# Nanobody designs against an AraC-type domain protein

The target is the AraC-type arabinose-binding/dimerisation domain-containing protein from Mycolicibacterium sp. P9-22.

Target sequence: MKFVELPRGVLDGDDHGSRHVTMLQLARLDATEDLRVHIAWCGPDSVVGRHPAGAHQLFAVVSGSGWVADSAGQPIPIAEGQAVVWNPGEVHESGSEVGMIVAIVASATPIVD

Starting nanobody, numbered sequentially along the chain: EVQLVESGGGLVQAGGSLRLSCAASGFILENAVTTWYRQAPGKEREWVAAILPLGRTFYADSVKGRFTISRDNSKNTVYLQMNSLKPEDTAVYYCNVPDPVRPSELISYWGQGTQVTVSS

Structure prediction before any mutation:
Amino acid sequence: MKFVELPRGVLDGDDHGSRHVTMLQLARLDATEDLRVHIAWCGPDSVVGRHPAGAHQLFAVVSGSGWVADSAGQPIPIAEGQAVVWNPGEVHESGSEVGMIVAIVASATPIVD
Amino acid sequence: EVQLVESGGGLVQAGGSLRLSCAASGFILENAVTTWYRQAPGKEREWVAAILPLGRTFYADSVKGRFTISRDNSKNTVYLQMNSLKPEDTAVYYCNVPDPVRPSELISYWGQGTQVTVSS
Repeated sequence: MKFVELPRGVLDGDDHGSRHVTMLQLARLDATEDLRVHIAWCGPDSVVGRHPAGAHQLFAVVSGSGWVADSAGQPIPIAEGQAVVWNPGEVHESGSEVGMIVAIVASATPIVD
Repeated sequence: EVQLVESGGGLVQAGGSLRLSCAASGFILENAVTTWYRQAPGKEREWVAAILPLGRTFYADSVKGRFTISRDNSKNTVYLQMNSLKPEDTAVYYCNVPDPVRPSELISYWGQGTQVTVSS
């Protein structure tokens, strides 16, 4: 399990007259043929039960906060603007006491930060 | 300014029980995850149990069913109730809270530790 900080970009007048817009960059993928993207709405007291990753997986918190655990089972805090990457077969679990919205990118090829 | 003080360690026979306490000052334990760790001589520090701000609890497989983590918010204190103790539980026990600015970077505050010794 690898923690990453999601890169941020600000859109301004050079971006089509934009203002007050911050972009989180979720993932950059090289040469992929099988890509899945999901949004998870995790309610209060939610759990995504312990299981192995089926693919290379990015788990990005776009709102709220929660926790993630790898095979060791220790809950590590995760919040808005942060993500984890799991390799295929890595056992993991996640959840939230207060709720969170998560973007999930799953790829047959490695996810490059 | 953040201080964590562990207490309640001691010598106990196998099958016995102990209750550890982690009292905090300069930090409200309800605002972050509190984790008990242990370190046996010659071994790396390992996590044991955690309690989240709203009270969800987690346990390492080696202690599941024997140890219980709890928190008393009025006393700003986290407890570790240790039952059915084994010689393998012999270690210095530490409580830990994350740095409130950078919790995901695992920068954190530690107590001095309390020794638990389980004799066979």

All structures and binding outcomes here are computed predictions, not measurements.

1. L54V+R56E edits the binder's CDR2, where Leu54 packs against target Glu97 and Arg56 against target Trp67 and Glu97. Would this count as affinity maturation? No, predicted affinity erodes sharply, and the starting design remains the incumbent. No reliable binding pose emerges; the new glutamate may be repelled by this acidic part of the target.

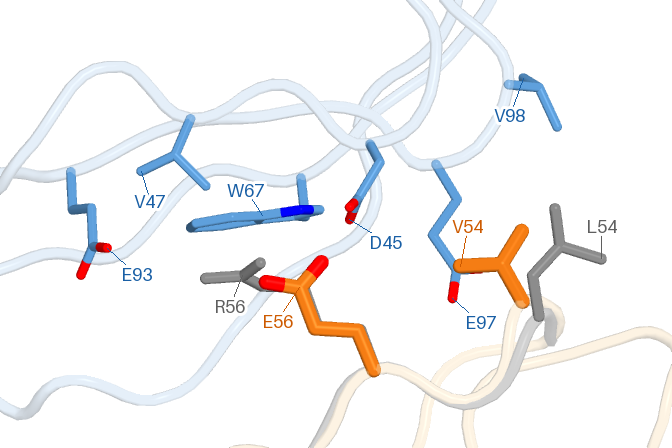
L54V+R56E is overlaid on the earlier pose, with old side chains gray, new ones orange and target residues, including Asp45, Trp67 and Glu97, blue. Dashes in these pictures mark polar contacts in a single prediction; some don't hold up in repeat predictions, and the text doesn't count them.

2. L54Y+L106Y replaces Leu54, beside target Glu97, and CDR3's Leu106, which has no steady contact. Is this bad news for binding? Yes, predicted binding suffers badly. The binder's placement becomes uncertain, so contacts cannot explain the loss.

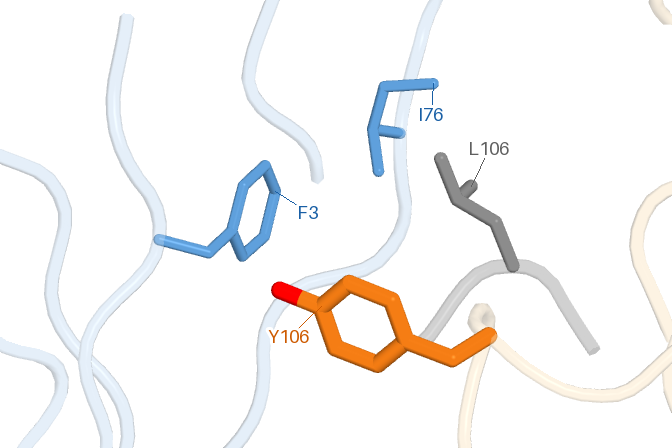
L106Y is overlaid on the earlier pose near target Phe3 and Ile76.

3. P53R+F58V alters CDR2, where Pro53 grazes target Glu97 and Phe58 rests on target Trp67 and Pro75. How does this design compare with the incumbent? Its predicted affinity falls far short. No dependable pose is found; losing either the aromatic ring or proline's rigidity could be responsible.

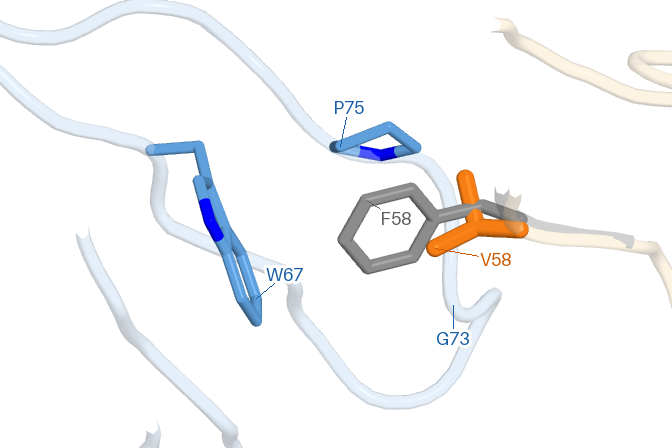
F58V is overlaid on the earlier pose near target Trp67, Gly73 and Pro75.

4. L54I+R56S+F58A+S104N changes CDR2 residues that together cover target Trp67, Pro75 and Glu97, plus CDR3's Ser104, which lacks a steady partner. Does it raise binding? It doesn't; it lowers predicted binding. The pose is unresolved, but serine and alanine probably leave that patch less covered.

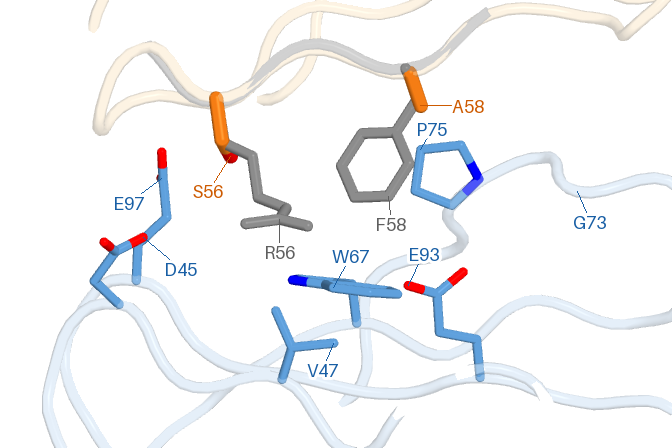
R56S+F58A is overlaid on the earlier pose near target Trp67, Pro75 and Glu97.

5. V33F+D99K replaces CDR1's Val33, which touches target Pro77, and CDR3's Asp99, which makes no steady contact. Is this design predicted to bind more strongly? Yes, it appears to, and it becomes the incumbent. Phe33 spans target Trp67, Pro75, Ile76 and Pro77, while Lys99 stays unengaged. Elsewhere, the binder gains packing on target Val98, Pro77 and Glu5, though its Arg56 leaves target Trp67. The ring's wider hydrophobic coverage is a likely cause, but the charge reversal may contribute.

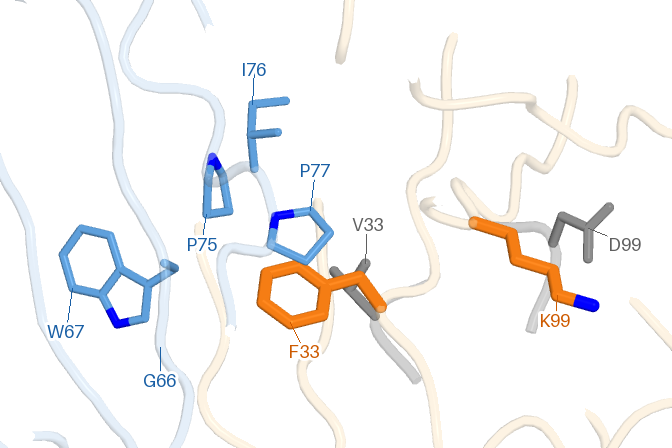
V33F+D99K is shown with target Trp67, Pro75, Ile76 and Pro77.

6. L52W+R56G changes CDR2's Leu52, nestled against target Trp67, Pro75 and Glu97, and Arg56, now salt-bridged to target Asp45. Is this neutral for binding? No, it is predicted to be highly detrimental. No convincing pose remains. Tryptophan may crowd the site, and glycine cannot keep the salt bridge.

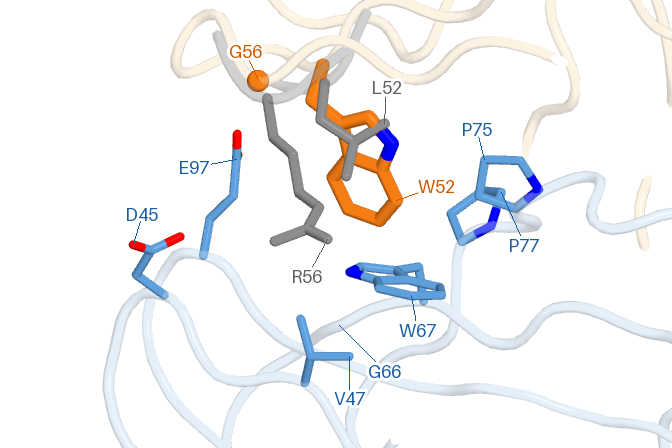
L52W+R56G is shown with target Asp45, Trp67, Pro75 and Glu97.

7. F33L+P53F replaces the ring lying on target Trp67 and Pro75 through Pro77, and the proline brushing target Glu97. Would this mature affinity? No, computed affinity drops steeply. The binder cannot be placed reliably, though leucine plausibly covers less of the hydrophobic patch than phenylalanine.

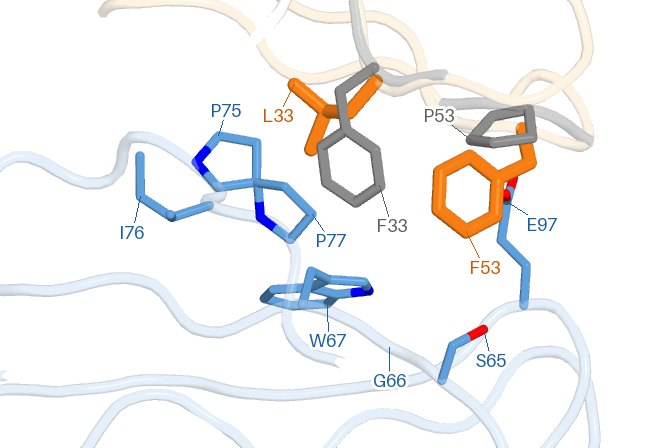
F33L+P53F is shown with target Trp67, Pro75, Pro77 and Glu97.

8. T35H+R56Y edits CDR1's Thr35, which just reaches target Gln74, and Arg56, which contacts target Asp45 and Glu97. Is this bad news for binding? Yes, predicted binding suffers. His35 packs against target Gln74 and Pro75 and hydrogen-bonds to the latter's backbone, while Tyr56 hydrogen-bonds to target Asp45. These gains may not repay losing the salt bridge and the hydrogen bond from binder Trp47 to target Ala72.

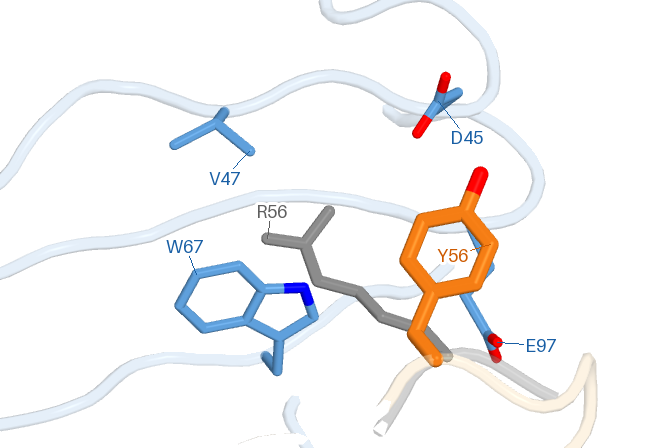
R56Y is shown with target Asp45, Val47, Trp67 and Glu97.

9. L54N+R56E+F58Y+P103V alters CDR2 contacts with target Asp45, Trp67, Pro75, Glu97 and Val98, plus CDR3's Pro103, which meets target Glu5 and Gln82. How does its affinity compare with the incumbent's? It is predicted to fall far short. The pose is uncertain, but glutamate near target Asp45 would plausibly turn attraction into repulsion.

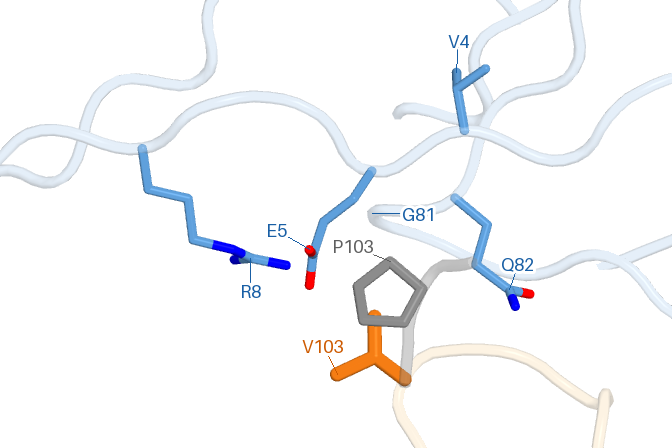
P103V is overlaid on the earlier pose near target Glu5, Gly81 and Gln82.

10. P98K+P103Y replaces CDR3's Pro98, against target Pro77, and Pro103, against target Glu5 and Gln82. Does it raise predicted binding? It does, and this design becomes the incumbent. Lys98 keeps the contact with target Pro77. Tyr103 packs against target Glu80 and Gly81 and hydrogen-bonds to Glu80, including backbone to backbone. Binder Pro100 gains packing on target Pro77 and Ala79 as binder Ser104 leaves target Val4 and Glu5, suggesting that the loop settles into a better seat.

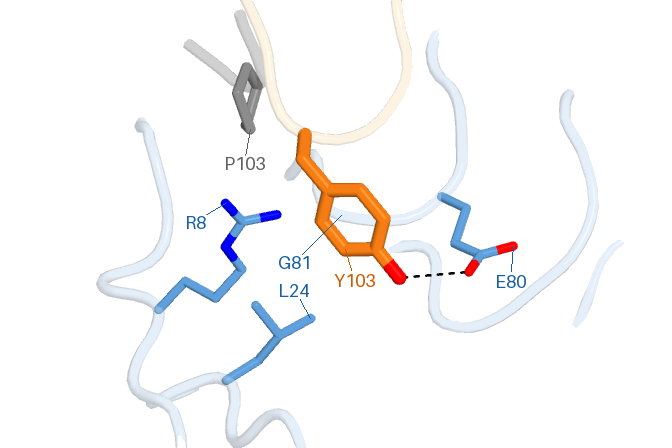
P103Y is shown near target Arg8, Glu80 and Gly81, with the old binder overlaid on the new pose.

11. L52I+R102L+Y103K+E105D changes Leu52, on target Trp67, Pro75 and Glu97; Arg102 and Tyr103, both holding target Glu80; and Glu105, skimming target Gln82. Is this design predicted to bind more strongly? No, it appears to bind far more weakly. Ile52 loses target Pro75, Leu102 disengages, and Lys103 and Asp105 only graze the target. Giving up the salt bridge and hydrogen bonds to target Glu80 probably contributes.

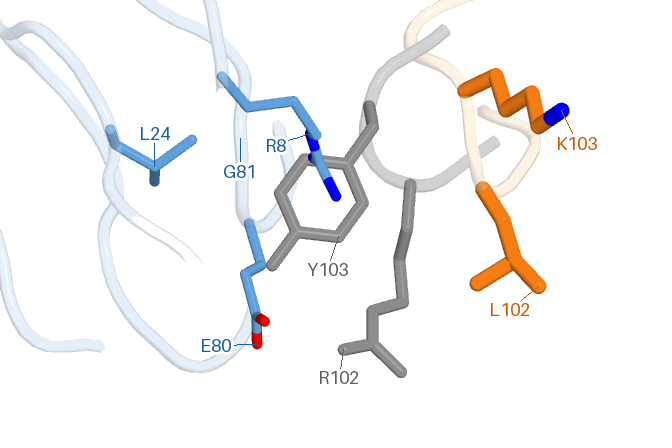
R102L+Y103K is shown with target Arg8, Glu80 and Gly81.

12. F33H+L52F+L54F+F58W replaces Phe33, Leu52 and Phe58, all on target Trp67 and Pro75, and Leu54, on target Glu97 and Val98. Is this neutral for binding? No, the predicted harm is large. No trustworthy pose results; a more polar residue at 33 and bulkier CDR2 side chains may spoil a close fit.

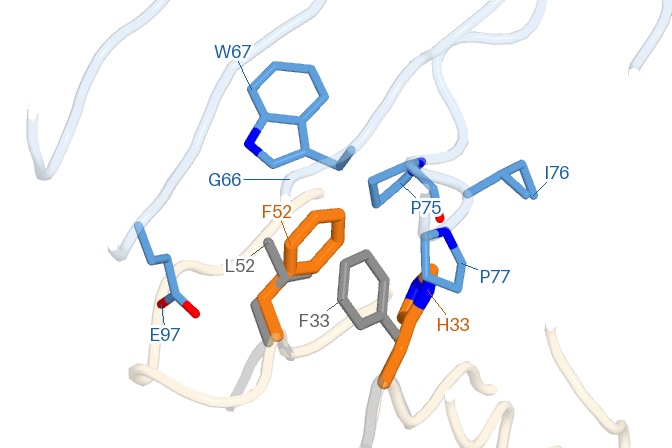
F33H+L52F is overlaid on the earlier pose near target Trp67, Pro75 and Pro77.

13. F33V+L52F+K98Q+Y103L edits Phe33 and Leu52, around target Trp67 and Pro75; Lys98, on target Pro77; and Tyr103, on target Glu80 and Gly81. Would this count as affinity maturation? No, modelled affinity erodes severely. Phe52 additionally reaches target Pro77, but Val33 keeps only that proline and Gln98 scarcely meets it. Leu103 shifts to target Glu5, and binder Arg102 loses its salt bridge. The hydrophobic patch and CDR3 probably both suffer.

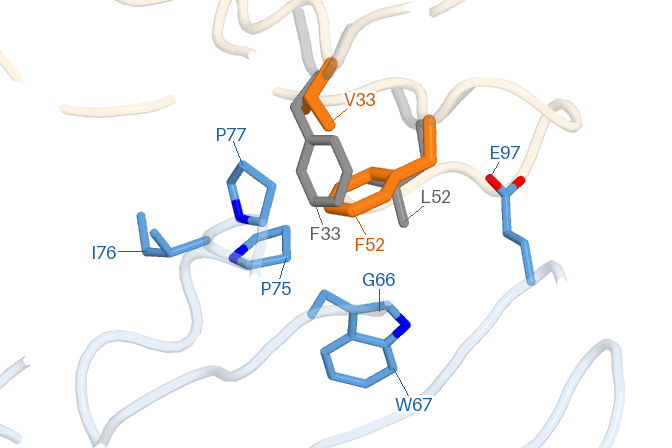
F33V+L52F is shown with target Trp67, Pro75, Pro77 and Glu97.

14. F33H+F58V replaces both phenylalanines resting on target Trp67 and Pro75. Is this bad news for binding? Yes, predicted binding suffers greatly. His33 touches only target Pro77, and Val58 only target Pro75. Neither reaches target Trp67, which suggests that covering this tryptophan matters.

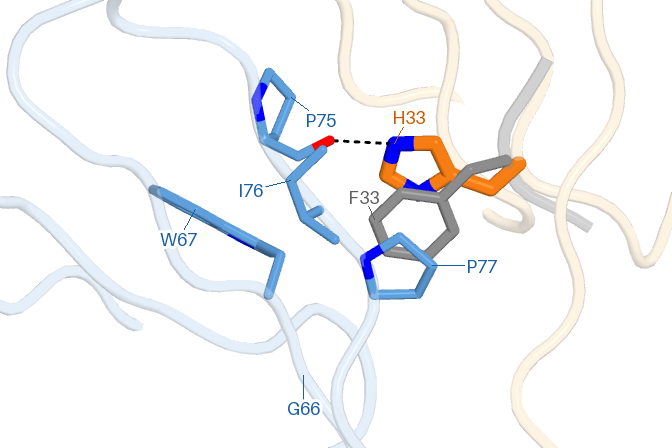
F33H is shown with target Trp67, Pro75, Ile76 and Pro77.

15. L54Y+G55D alters CDR2 neighbours whose backbones hydrogen-bond to target Glu97. How does this design compare with the incumbent? Its computed affinity falls far short. Tyr54 still packs against target Glu97 and Val98, but binder positions 54, 55 and 56 all lose their backbone bonds to Glu97. Asp55, which has no steady contact, may repel that glutamate or distort a turn suited to glycine.

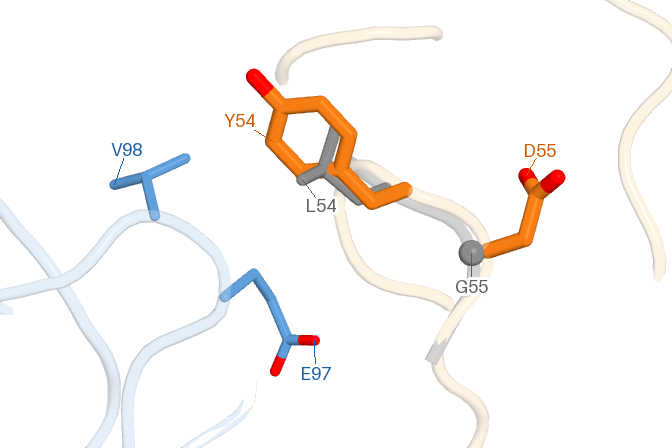
L54Y+G55D is shown with target Glu97 and Val98.

16. F33V+P53N+Y103S+S104D changes Phe33, on the target's Trp67 patch; Pro53, grazing target Glu97; and Tyr103 and Ser104, hydrogen-bonded to target Glu80 and Gln82 respectively. Does it raise binding? It doesn't; predicted binding falls sharply. Asn53 gains a backbone hydrogen bond to target Glu97, but Val33 reaches only target Pro77, Ser103 disengages and Asp104 loses the bond to target Gln82. The losses apparently outweigh the gain.

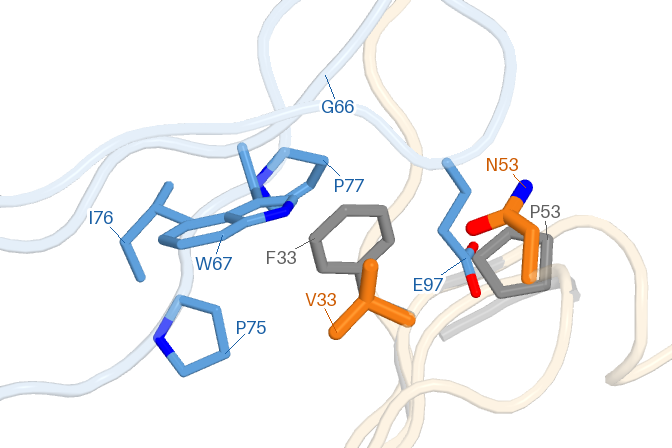
F33V+P53N is shown with target Trp67, Pro77 and Glu97.

17. L52P+F58L replaces CDR2 residues that both lie against target Trp67 and Pro75. Is this design predicted to bind more strongly? No, it appears much weaker. Leu58 keeps both partners, but Pro52 touches only target Glu97. Binder Phe33, Trp47 and Ala50 also lose contacts, so the edits may loosen the surrounding interface.

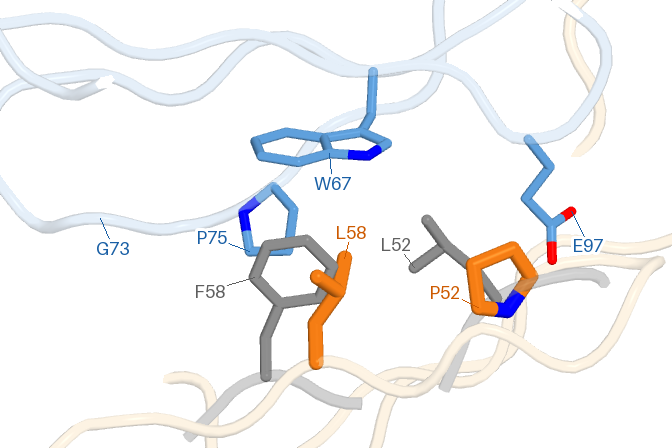
L52P+F58L is shown with target Trp67, Pro75 and Glu97.

18. A32G+P100A+R102P+E105P edits CDR1's Ala32, which has no steady contact; Pro100, on target Pro77 through Ala79; Arg102, salt-bridged to target Glu80; and Glu105, brushing target Gln82. Is this neutral for binding? No, it is predicted to be beneficial, and it becomes the incumbent. Ala100 preserves the packing, Pro102 lies against target Ala79 and Glu80, and binder Val101 gains a backbone hydrogen bond to target Gln82. Gly32 and Pro105 have no steady partners. Relocating the prolines may shape CDR3 well enough to offset the lost salt bridge.

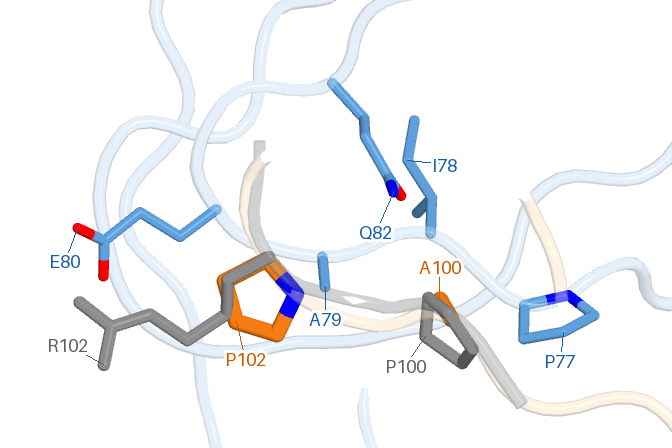
P100A+R102P is shown with target Pro77, Ala79, Glu80 and Gln82.

Design 18 is the best overall, carrying A32G+V33F+P98K+D99K+P100A+R102P+P103Y+E105P. It has a confidently modelled interface and is predicted to bind far better than the starting nanobody.

Final sequence: EVQLVESGGGLVQAGGSLRLSCAASGFILENGFTTWYRQAPGKEREWVAAILPLGRTFYADSVKGRFTISRDNSKNTVYLQMNSLKPEDTAVYYCNVKKAVPYSPLISYWGQGTQVTVSS

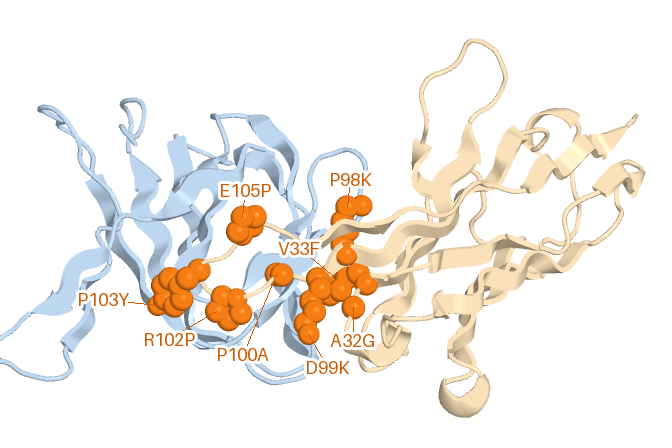
The whole final complex shows the target in pale blue, the binder in pale orange and side chains that differ from the start as orange spheres.

Because every design combines edits, the preferences of individual positions are inferences. The predictions favor hydrophobic cover over target Trp67 and Pro75 through Pro77, supplied by phenylalanine at binder positions 33 and 58, leucine at 52 and alanine at 50. The unedited framework aromatics Tyr37 and Trp47 hold the adjoining target loop, Ala72 through Pro75.

They also favor a CDR2 turn of Leu54, Gly55 and Arg56 that offers its backbone to target Glu97. In CDR3, they favor Lys98 against target Pro77, compact Ala100 and Pro102 along target Pro77 through Glu80, and a hydrogen-bonding aromatic, Tyr103, at target Glu80. The backbones of binder Val101 and Ser104 engage target Gln82, and a salt bridge from position 102 is dispensable in this setting.

The predictions disfavor designs that put acidic residues at binder positions 55 or 56, shrink the side chains at 33 or 58, or replace Leu52 or Tyr103. New contacts elsewhere do not rescue the designs that make these changes.